Nanobody substitutions against a bacterial molybdopterin synthase sulfur carrier subunit

The starting design is a 125-residue nanobody that the model cannot place on its target, the sulfur carrier subunit of molybdopterin synthase, with any confidence. All structures and binding effects described here are computed predictions, not measurements.

Target: MDKTVHLQYFAILREQRGADRETLTTQAATLRDLYDALAREHGFTLTAAQVRPAVNEAVADWDRAIEDGDRIVFLPPVAGG

Starting nanobody: QVQLQESGGGLVQAGGSLRLSCAASGRTLSTYNVGWFRQAPGKEREFVATIIGDEGKRYYTDSVKGRFTISRDNAKNTVYLQMNSLKPDDTAVYYCAAVEPKGGYGIGPDDYDYWGQGTQVTVSS

Co-folded model of the target and the binder:
Amino acid sequence: MDKTVHLQYFAILREQRGADRETLTTQAATLRDLYDALAREHGFTLTAAQVRPAVNEAVADWDRAIEDGDRIVFLPPVAGG
Amino acid sequence: QVQLQESGGGLVQAGGSLRLSCAASGRTLSTYNVGWFRQAPGKEREFVATIIGDEGKRYYTDSVKGRFTISRDNAKNTVYLQMNSLKPDDTAVYYCAAVEPKGGYGIGPDDYDYWGQGTQVTVSS
Repeated sequence: MDKTVHLQYFAILREQRGADRETLTTQAATLRDLYDALAREHGFTLTAAQVRPAVNEAVADWDRAIEDGDRIVFLPPVAGG
Repeated sequence: QVQLQESGGGLVQAGGSLRLSCAASGRTLSTYNVGWFRQAPGKEREFVATIIGDEGKRYYTDSVKGRFTISRDNAKNTVYLQMNSLKPDDTAVYYCAAVEPKGGYGIGPDDYDYWGQGTQVTVSS
């Protein structure tokens, strides 16, 4: 169940994480579980409802299972309005 | 103000290829997020692909990943969608959209400020 994933952060998420990229091992089952854990750990202020996940350059559902080697991005909203 | 004009649509056989162009005027799009959306009859407008800001990261809807490629030519102020291995399910009006980034990267239609008029793509079986 351990999976190695490659994250890239943009915009406010990059600022809140304090890094552009990271590689980590996770037991999270879904993209939502991973995001929620990262948000708690690093203090992300955007909720999962405000963010769109993508894996391997394809937009994904939050319920998508995480696979070993996934390249994951969380895309913050363009307009906050 | 940004004006967008799509071109390159048409009728093509399944398995064929088309390249759509989105030419911009009024402002340079080199730092804009530019996306392609499509709308089939009776359906909501759906996201196809985006190219993000000046970093040029690209994201696709899952059903087109590996078949479609978005690209940008800043010298021509034009964004392209190369569509290979076309399927009848790709039949739709394709729209180009643009937005100046404001700290985020959207993929929904409401995230984009400027829209073209659309170009029809029809894929025959």

Residues are numbered sequentially along each chain, not by an antibody scheme, and belong to the nanobody unless marked as the target's. Each mutant is made from and compared with the baseline, the best design so far.

Mutant 1. The substitution is G to R at position 104, in CDR3, where no contacts can yet be assigned. The result is a predicted loss. The pose stays uncertain, so contacts offer no explanation, and the starting design remains the baseline.

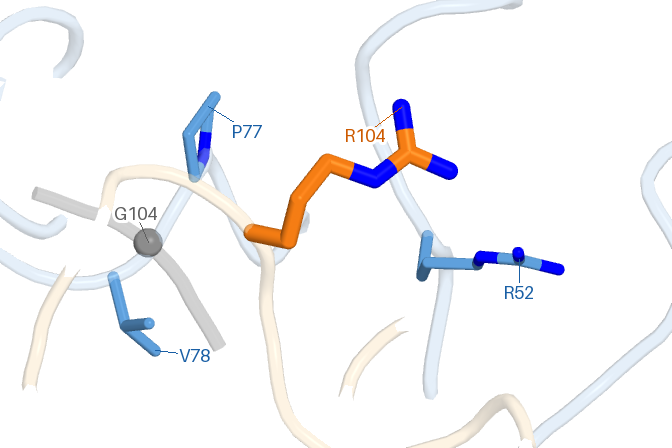
G to R at position 104 near target R52, P77 and V78, with the old binder laid onto the new pose (old side chain gray, new orange, target residues blue). Here and below, any dashes link polar atoms that lie close in one sampled model; the text follows the consensus of the predictions, so the two can differ.

Mutant 2. In CDR2, K to S at position 57 replaces a lysine with no assignable partner. Predicted affinity rises, and this becomes the baseline. A pose emerges in which S57 grazes target Q8 and F10. A small polar side chain may fit where a long charged one does not.

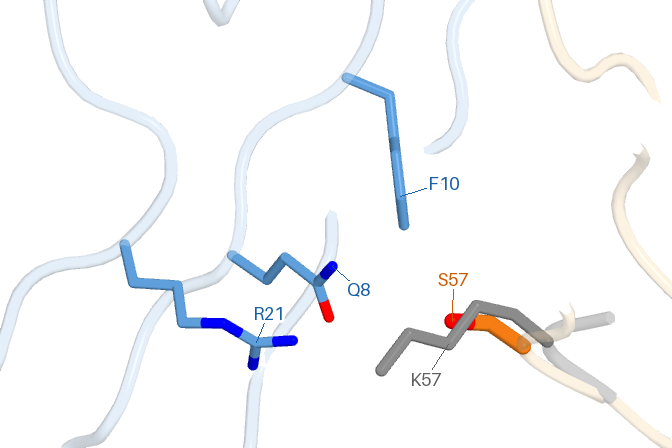
K to S at position 57, with target Q8, F10 and R21.

Mutant 3. S to L at position 57 changes the serine that grazes target Q8 and F10. The mutant is less likely to bind, by the model, and is dropped. Its pose is unreliable. With both leucine and lysine trailing serine, space here seems limited.

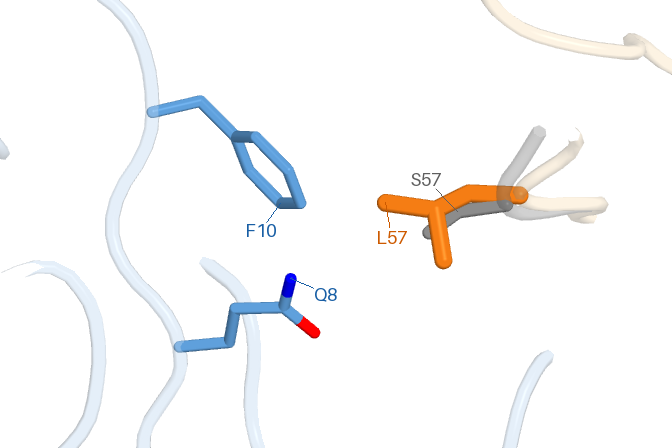
S to L at position 57, with target Q8 and F10.

Mutant 4. R to Y at position 58 (CDR2) comes with G to L at position 108 (CDR3). R58 brushes target E57, while G108 has no lasting contact. The pair is predicted to be deleterious and is not kept. No dependable pose remains. Losing a positive charge near the glutamate or stiffening CDR3 could each be responsible.

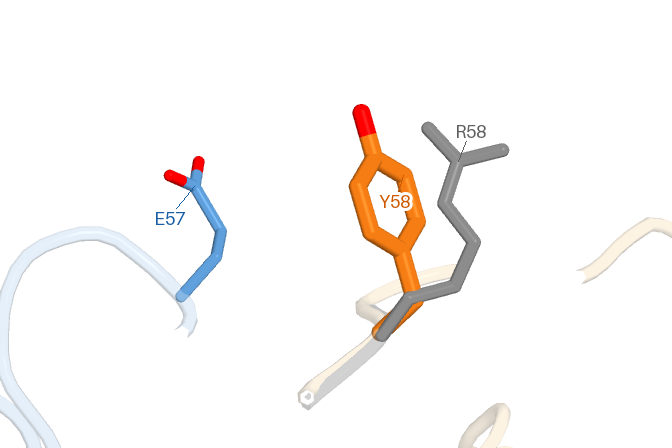
R to Y at position 58, with target E57.

Mutant 5. The same residues, one brushing target E57 and one without a partner, take R to T at position 58 and G to N at position 108. This is predicted to diminish binding, so the baseline stands. The pose is again uncertain. Polar replacements also fall short, and the two positions still cannot be judged separately.

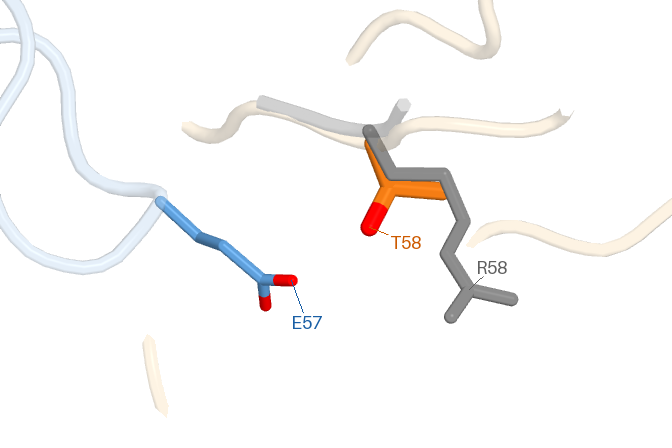
R to T at position 58, with target E57.

Mutant 6. D to P at position 111 replaces a CDR3 aspartate resting against target V78. Predicted affinity falls steeply, and D111 stays. The model no longer settles on a pose. Proline removes a carboxylate and a backbone NH and restricts the chain, which may distort the loop.

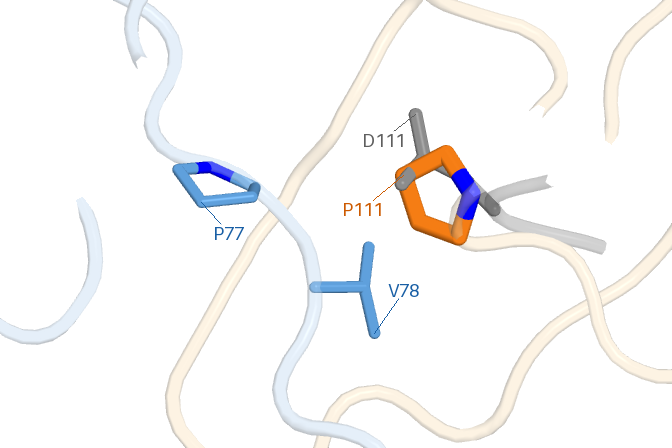
D to P at position 111, with target P77 and V78.

Mutant 7. R to K at position 58 changes the arginine at the edge of target E57. The substitution is predicted to be neutral and is not adopted. K58 makes the same light contact, suggesting that either positive side chain serves in this background.

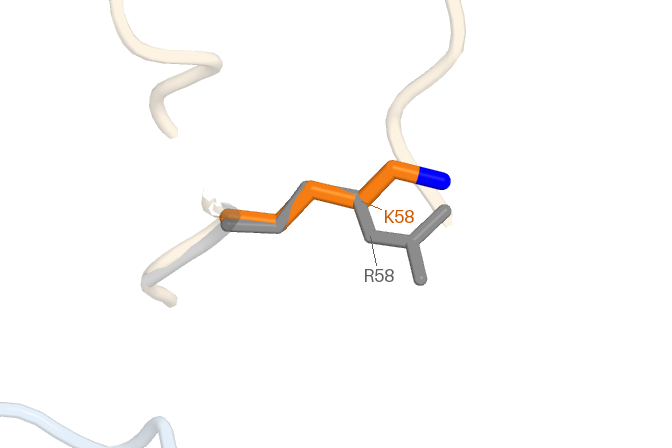
R to K at position 58, with no target residue close enough to draw.

Mutant 8. G to W at position 104 replaces a glycine that now skims target A11 and P76 through A79. The model gives a large predicted loss, and the glycine stays. No reliable pose survives, probably because a loop lying so close to the target has no room for an indole ring.

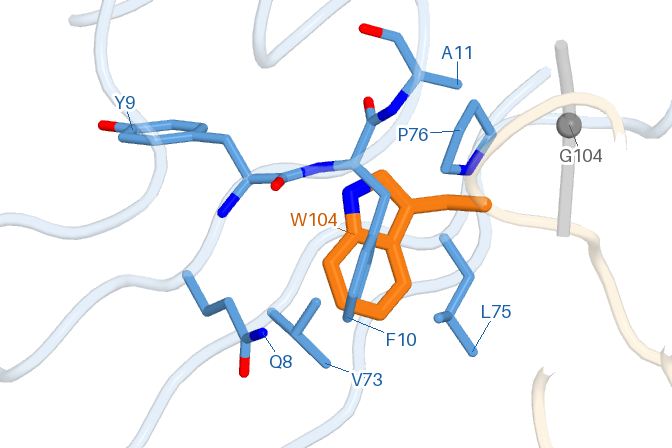
G to W at position 104, laid onto the earlier design's pose, with target residues including F10, A11, L75 and P76.

Mutant 9. Y to F at position 105 alters a CDR3 tyrosine that lies against target F10, A11 and P76 and shares a backbone hydrogen bond with that proline. Predicted affinity is about unchanged, and Y105 is retained. F105 rests on target L75 instead. The hydroxyl seems dispensable on this nonpolar surface.

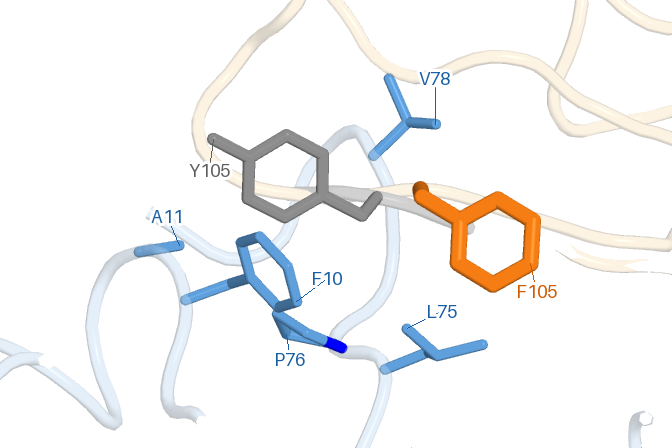
Y to F at position 105, with target F10, A11, L75, P76 and V78.

Mutant 10. G to R at position 103 replaces a CDR3 glycine in faint contact with target A11, I12 and P77. The outcome is a predicted gain and a new baseline. R103 lies along target V78 and hydrogen-bonds to the backbone of target A79 through both its main chain and its side chain. This grip on the target's tail apparently outweighs Y59 losing contact with target L75.

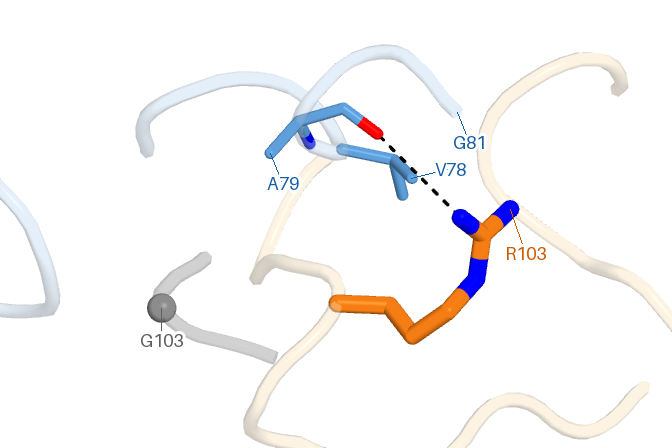
G to R at position 103, the old binder laid onto the new pose, with target V78, A79 and G81.

Mutant 11. Y to P at position 59 is paired with Y to R at position 105. Y59, in CDR2, covers target A54, E57 and V73, while Y105 meets target F10, A11 and P76. The mutant is far less likely to bind, by the model, and both tyrosines stay. Its placement is uncertain. Stripping two rings from largely nonpolar patches is a plausible cause, though their shares are unknown.

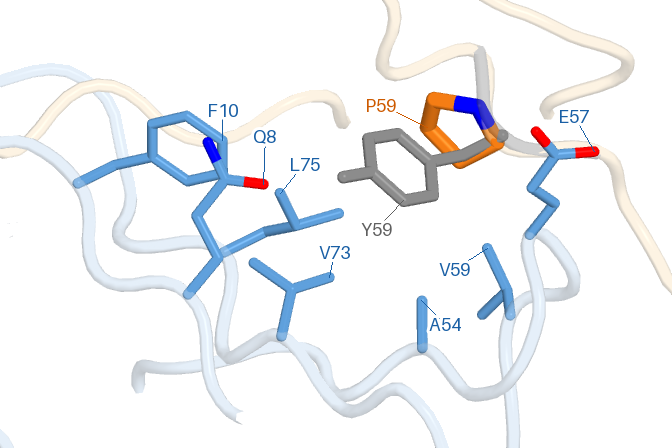
Y to P at position 59, laid onto the earlier design's pose, with target residues including A54, E57 and V73.

Mutant 12. CDR2 receives I to F at position 52 and D to E at position 54. I52 only grazes target F10, and D54 has no stable partner. Together they are predicted to boost binding, and both enter the baseline. F52 sits against target F10 and L75, while E54 remains unengaged. I107 gains target L75, and Y105 lets go of target A11 and P76. Better hydrophobic packing is a likely reason, but neither substitution is tested alone.

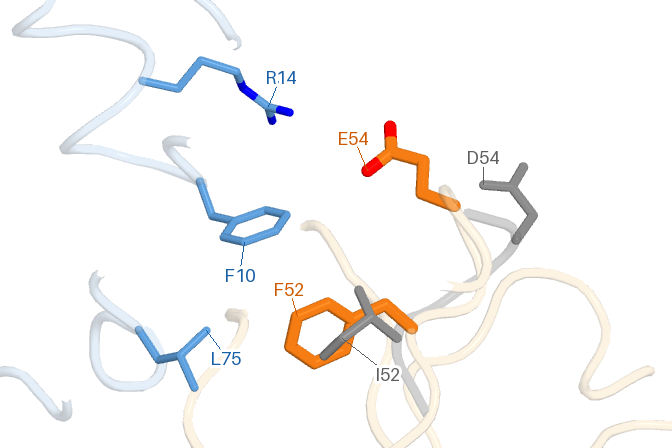
I to F at position 52 and D to E at position 54, with target F10, R14 and L75.

Mutant 13. R to N at position 103 replaces the arginine that holds target V78 and A79. Predicted affinity drops sharply, so R103 stays. The pose becomes unreliable. Asparagine can donate hydrogen bonds but, like glycine, probably lacks the reach to span both residues.

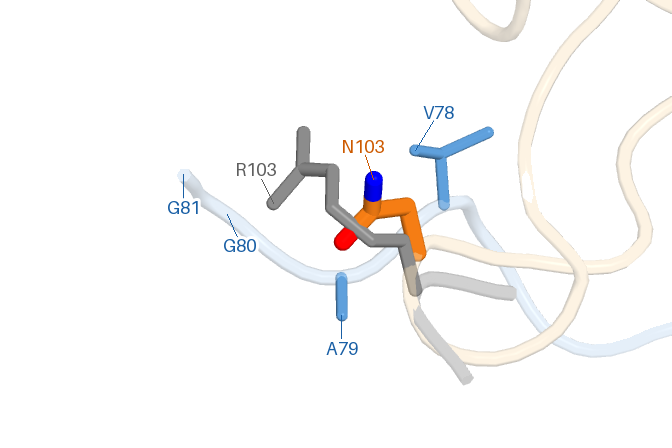
R to N at position 103, with target V78 through G81.

Mutant 14. R to K at position 58 returns on the current baseline, where the arginine still brushes target E57. It brings a large predicted loss and is discarded. K58 keeps that light contact, while E55 leaves target F10, Y59 gains it, and Y105 regains target A11. These shifts do not readily explain the size of the loss, but the contrast with mutant 7 suggests that background matters.

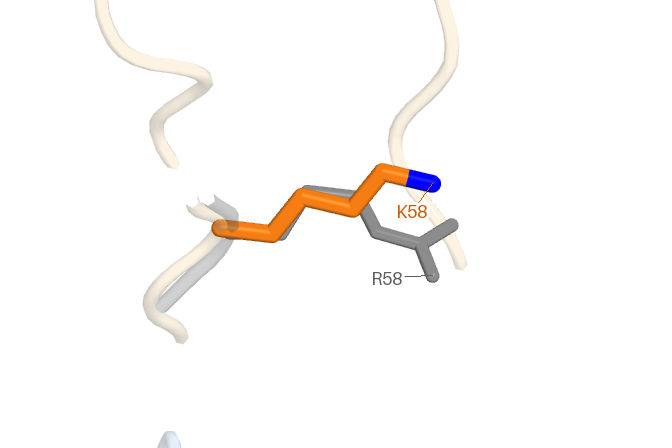
R to K at position 58, with no target residue near enough to show.

Mutant 15. K to E at position 102 reverses the charge of a CDR3 residue with no persistent target contact. The change is predicted to be strongly deleterious, and K102 stays. E102 has no partner either, so any effect is presumably indirect, through loop shape or longer-range electrostatics.

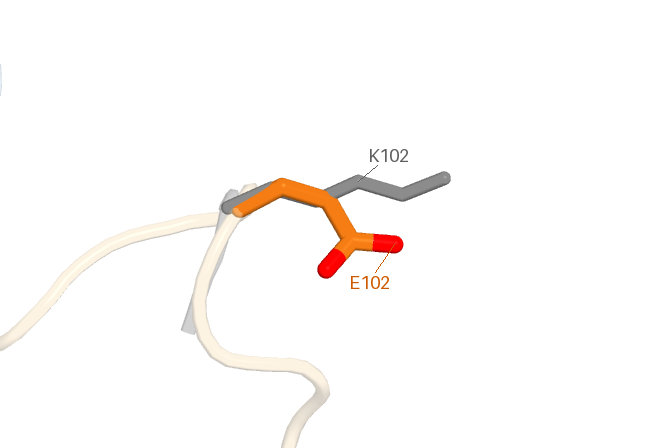
K to E at position 102, with no target residue close enough to draw.

Mutant 16. G to W at position 53, in CDR2, accompanies R to K at position 58. G53 has no regular contact, and R58 brushes target E57. Predicted affinity rises, and both join the baseline. W53 makes no steady contact and K58 still brushes target E57, but E54 forms a salt bridge with target R14 as E55 releases target Q8 and F10. Only W53 separates this from mutant 14, so it earns the credit in the K58 background, perhaps by reshaping CDR2.

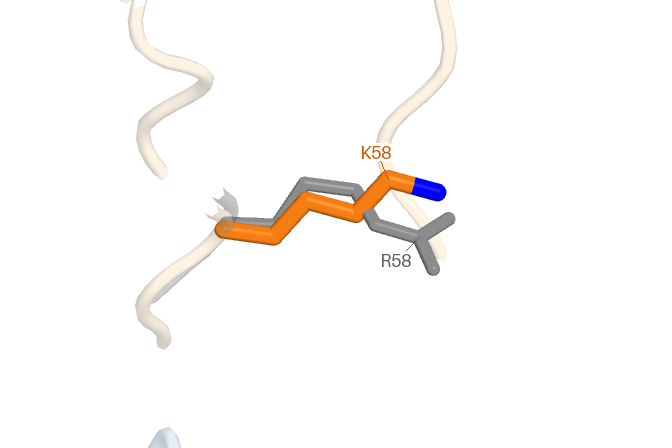
R to K at position 58 in the double mutant, with no target residue close enough to draw.

Mutant 17. Y to E at position 59 replaces the ring lying on target E57 and V73. This is predicted to diminish binding greatly, and Y59 stays. The model finds no trustworthy pose. Glutamate probably gives up the packing while placing a negative charge beside the target's own.

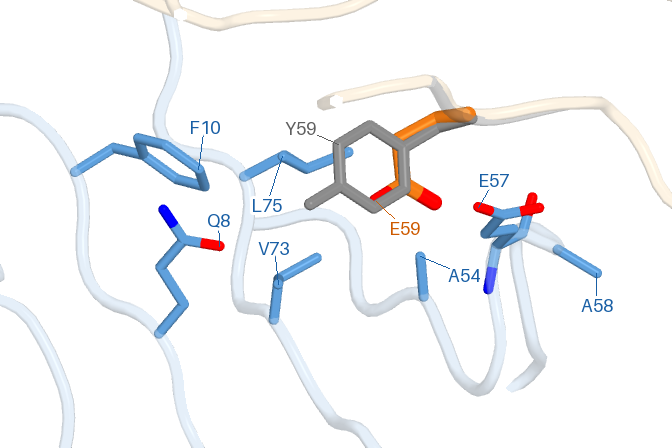
Y to E at position 59, laid onto the earlier design's pose, with target residues including A54, E57 and V73.

Mutant 18. G to K at position 104 replaces a glycine now just touching target V78. A large predicted loss leaves the baseline unchanged. The pose is again uncertain. Arginine, tryptophan and lysine all trail glycine here, suggesting a need for its small size or backbone flexibility.

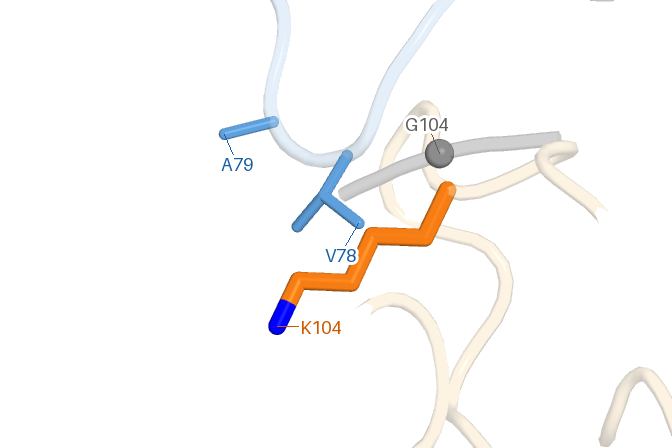
G to K at position 104, with target V78 and A79.

The best design is mutant 16, which carries F52, W53, E54, S57, K58 and R103. It has a confidently modelled interface and is far more likely to bind, by the model, than the starting design.

Final nanobody: QVQLQESGGGLVQAGGSLRLSCAASGRTLSTYNVGWFRQAPGKEREFVATIFWEEGSKYYTDSVKGRFTISRDNAKNTVYLQMNSLKPDDTAVYYCAAVEPKRGYGIGPDDYDYWGQGTQVTVSS

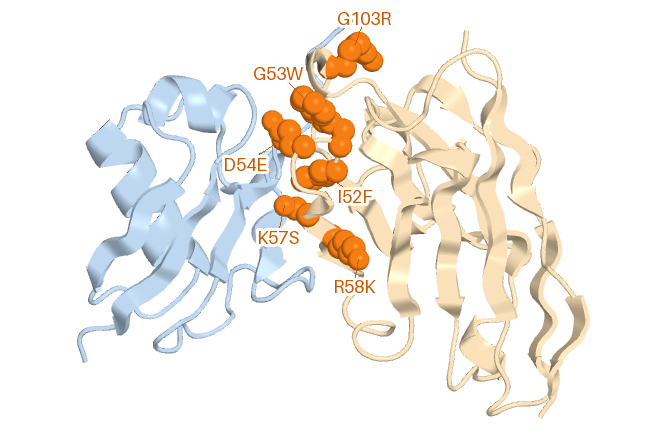
The final complex, with the target pale blue, the binder pale orange and side chains that differ from the start as orange spheres.

The predictions favor a binder that covers the target's nonpolar patch and holds its tail. Aromatic F52 and Y105 meet target F10, F52 and I107 share target L75, and Y59 lies on target E57 and V73. I107 also reaches target R52 and V59. Along the tail, G106 pairs with the backbone of target P76, while the long R103 and acidic D111 rest on target V78 and hydrogen-bond to the backbone of target A79 and V78, respectively.

Around this core, E54 and E55 form salt bridges with target R14, on a helix, and target R21, on a strand. The framework engages the target's E57 to V59 loop through packing by F47 and K65 and backbone hydrogen bonds from Y60. Positions 47, 55, 60, 65, 106 and 107 are never varied, so their preferences are untested.

The predictions also favor a small residue at 57, glycine at 104, lysine over glutamate at 102, and W53 alongside K58. They argue against glutamate at 59, a short side chain at 103, bulk at 104 and proline at 111, and against assuming that a conservative substitution stays neutral once the rest of the design changes.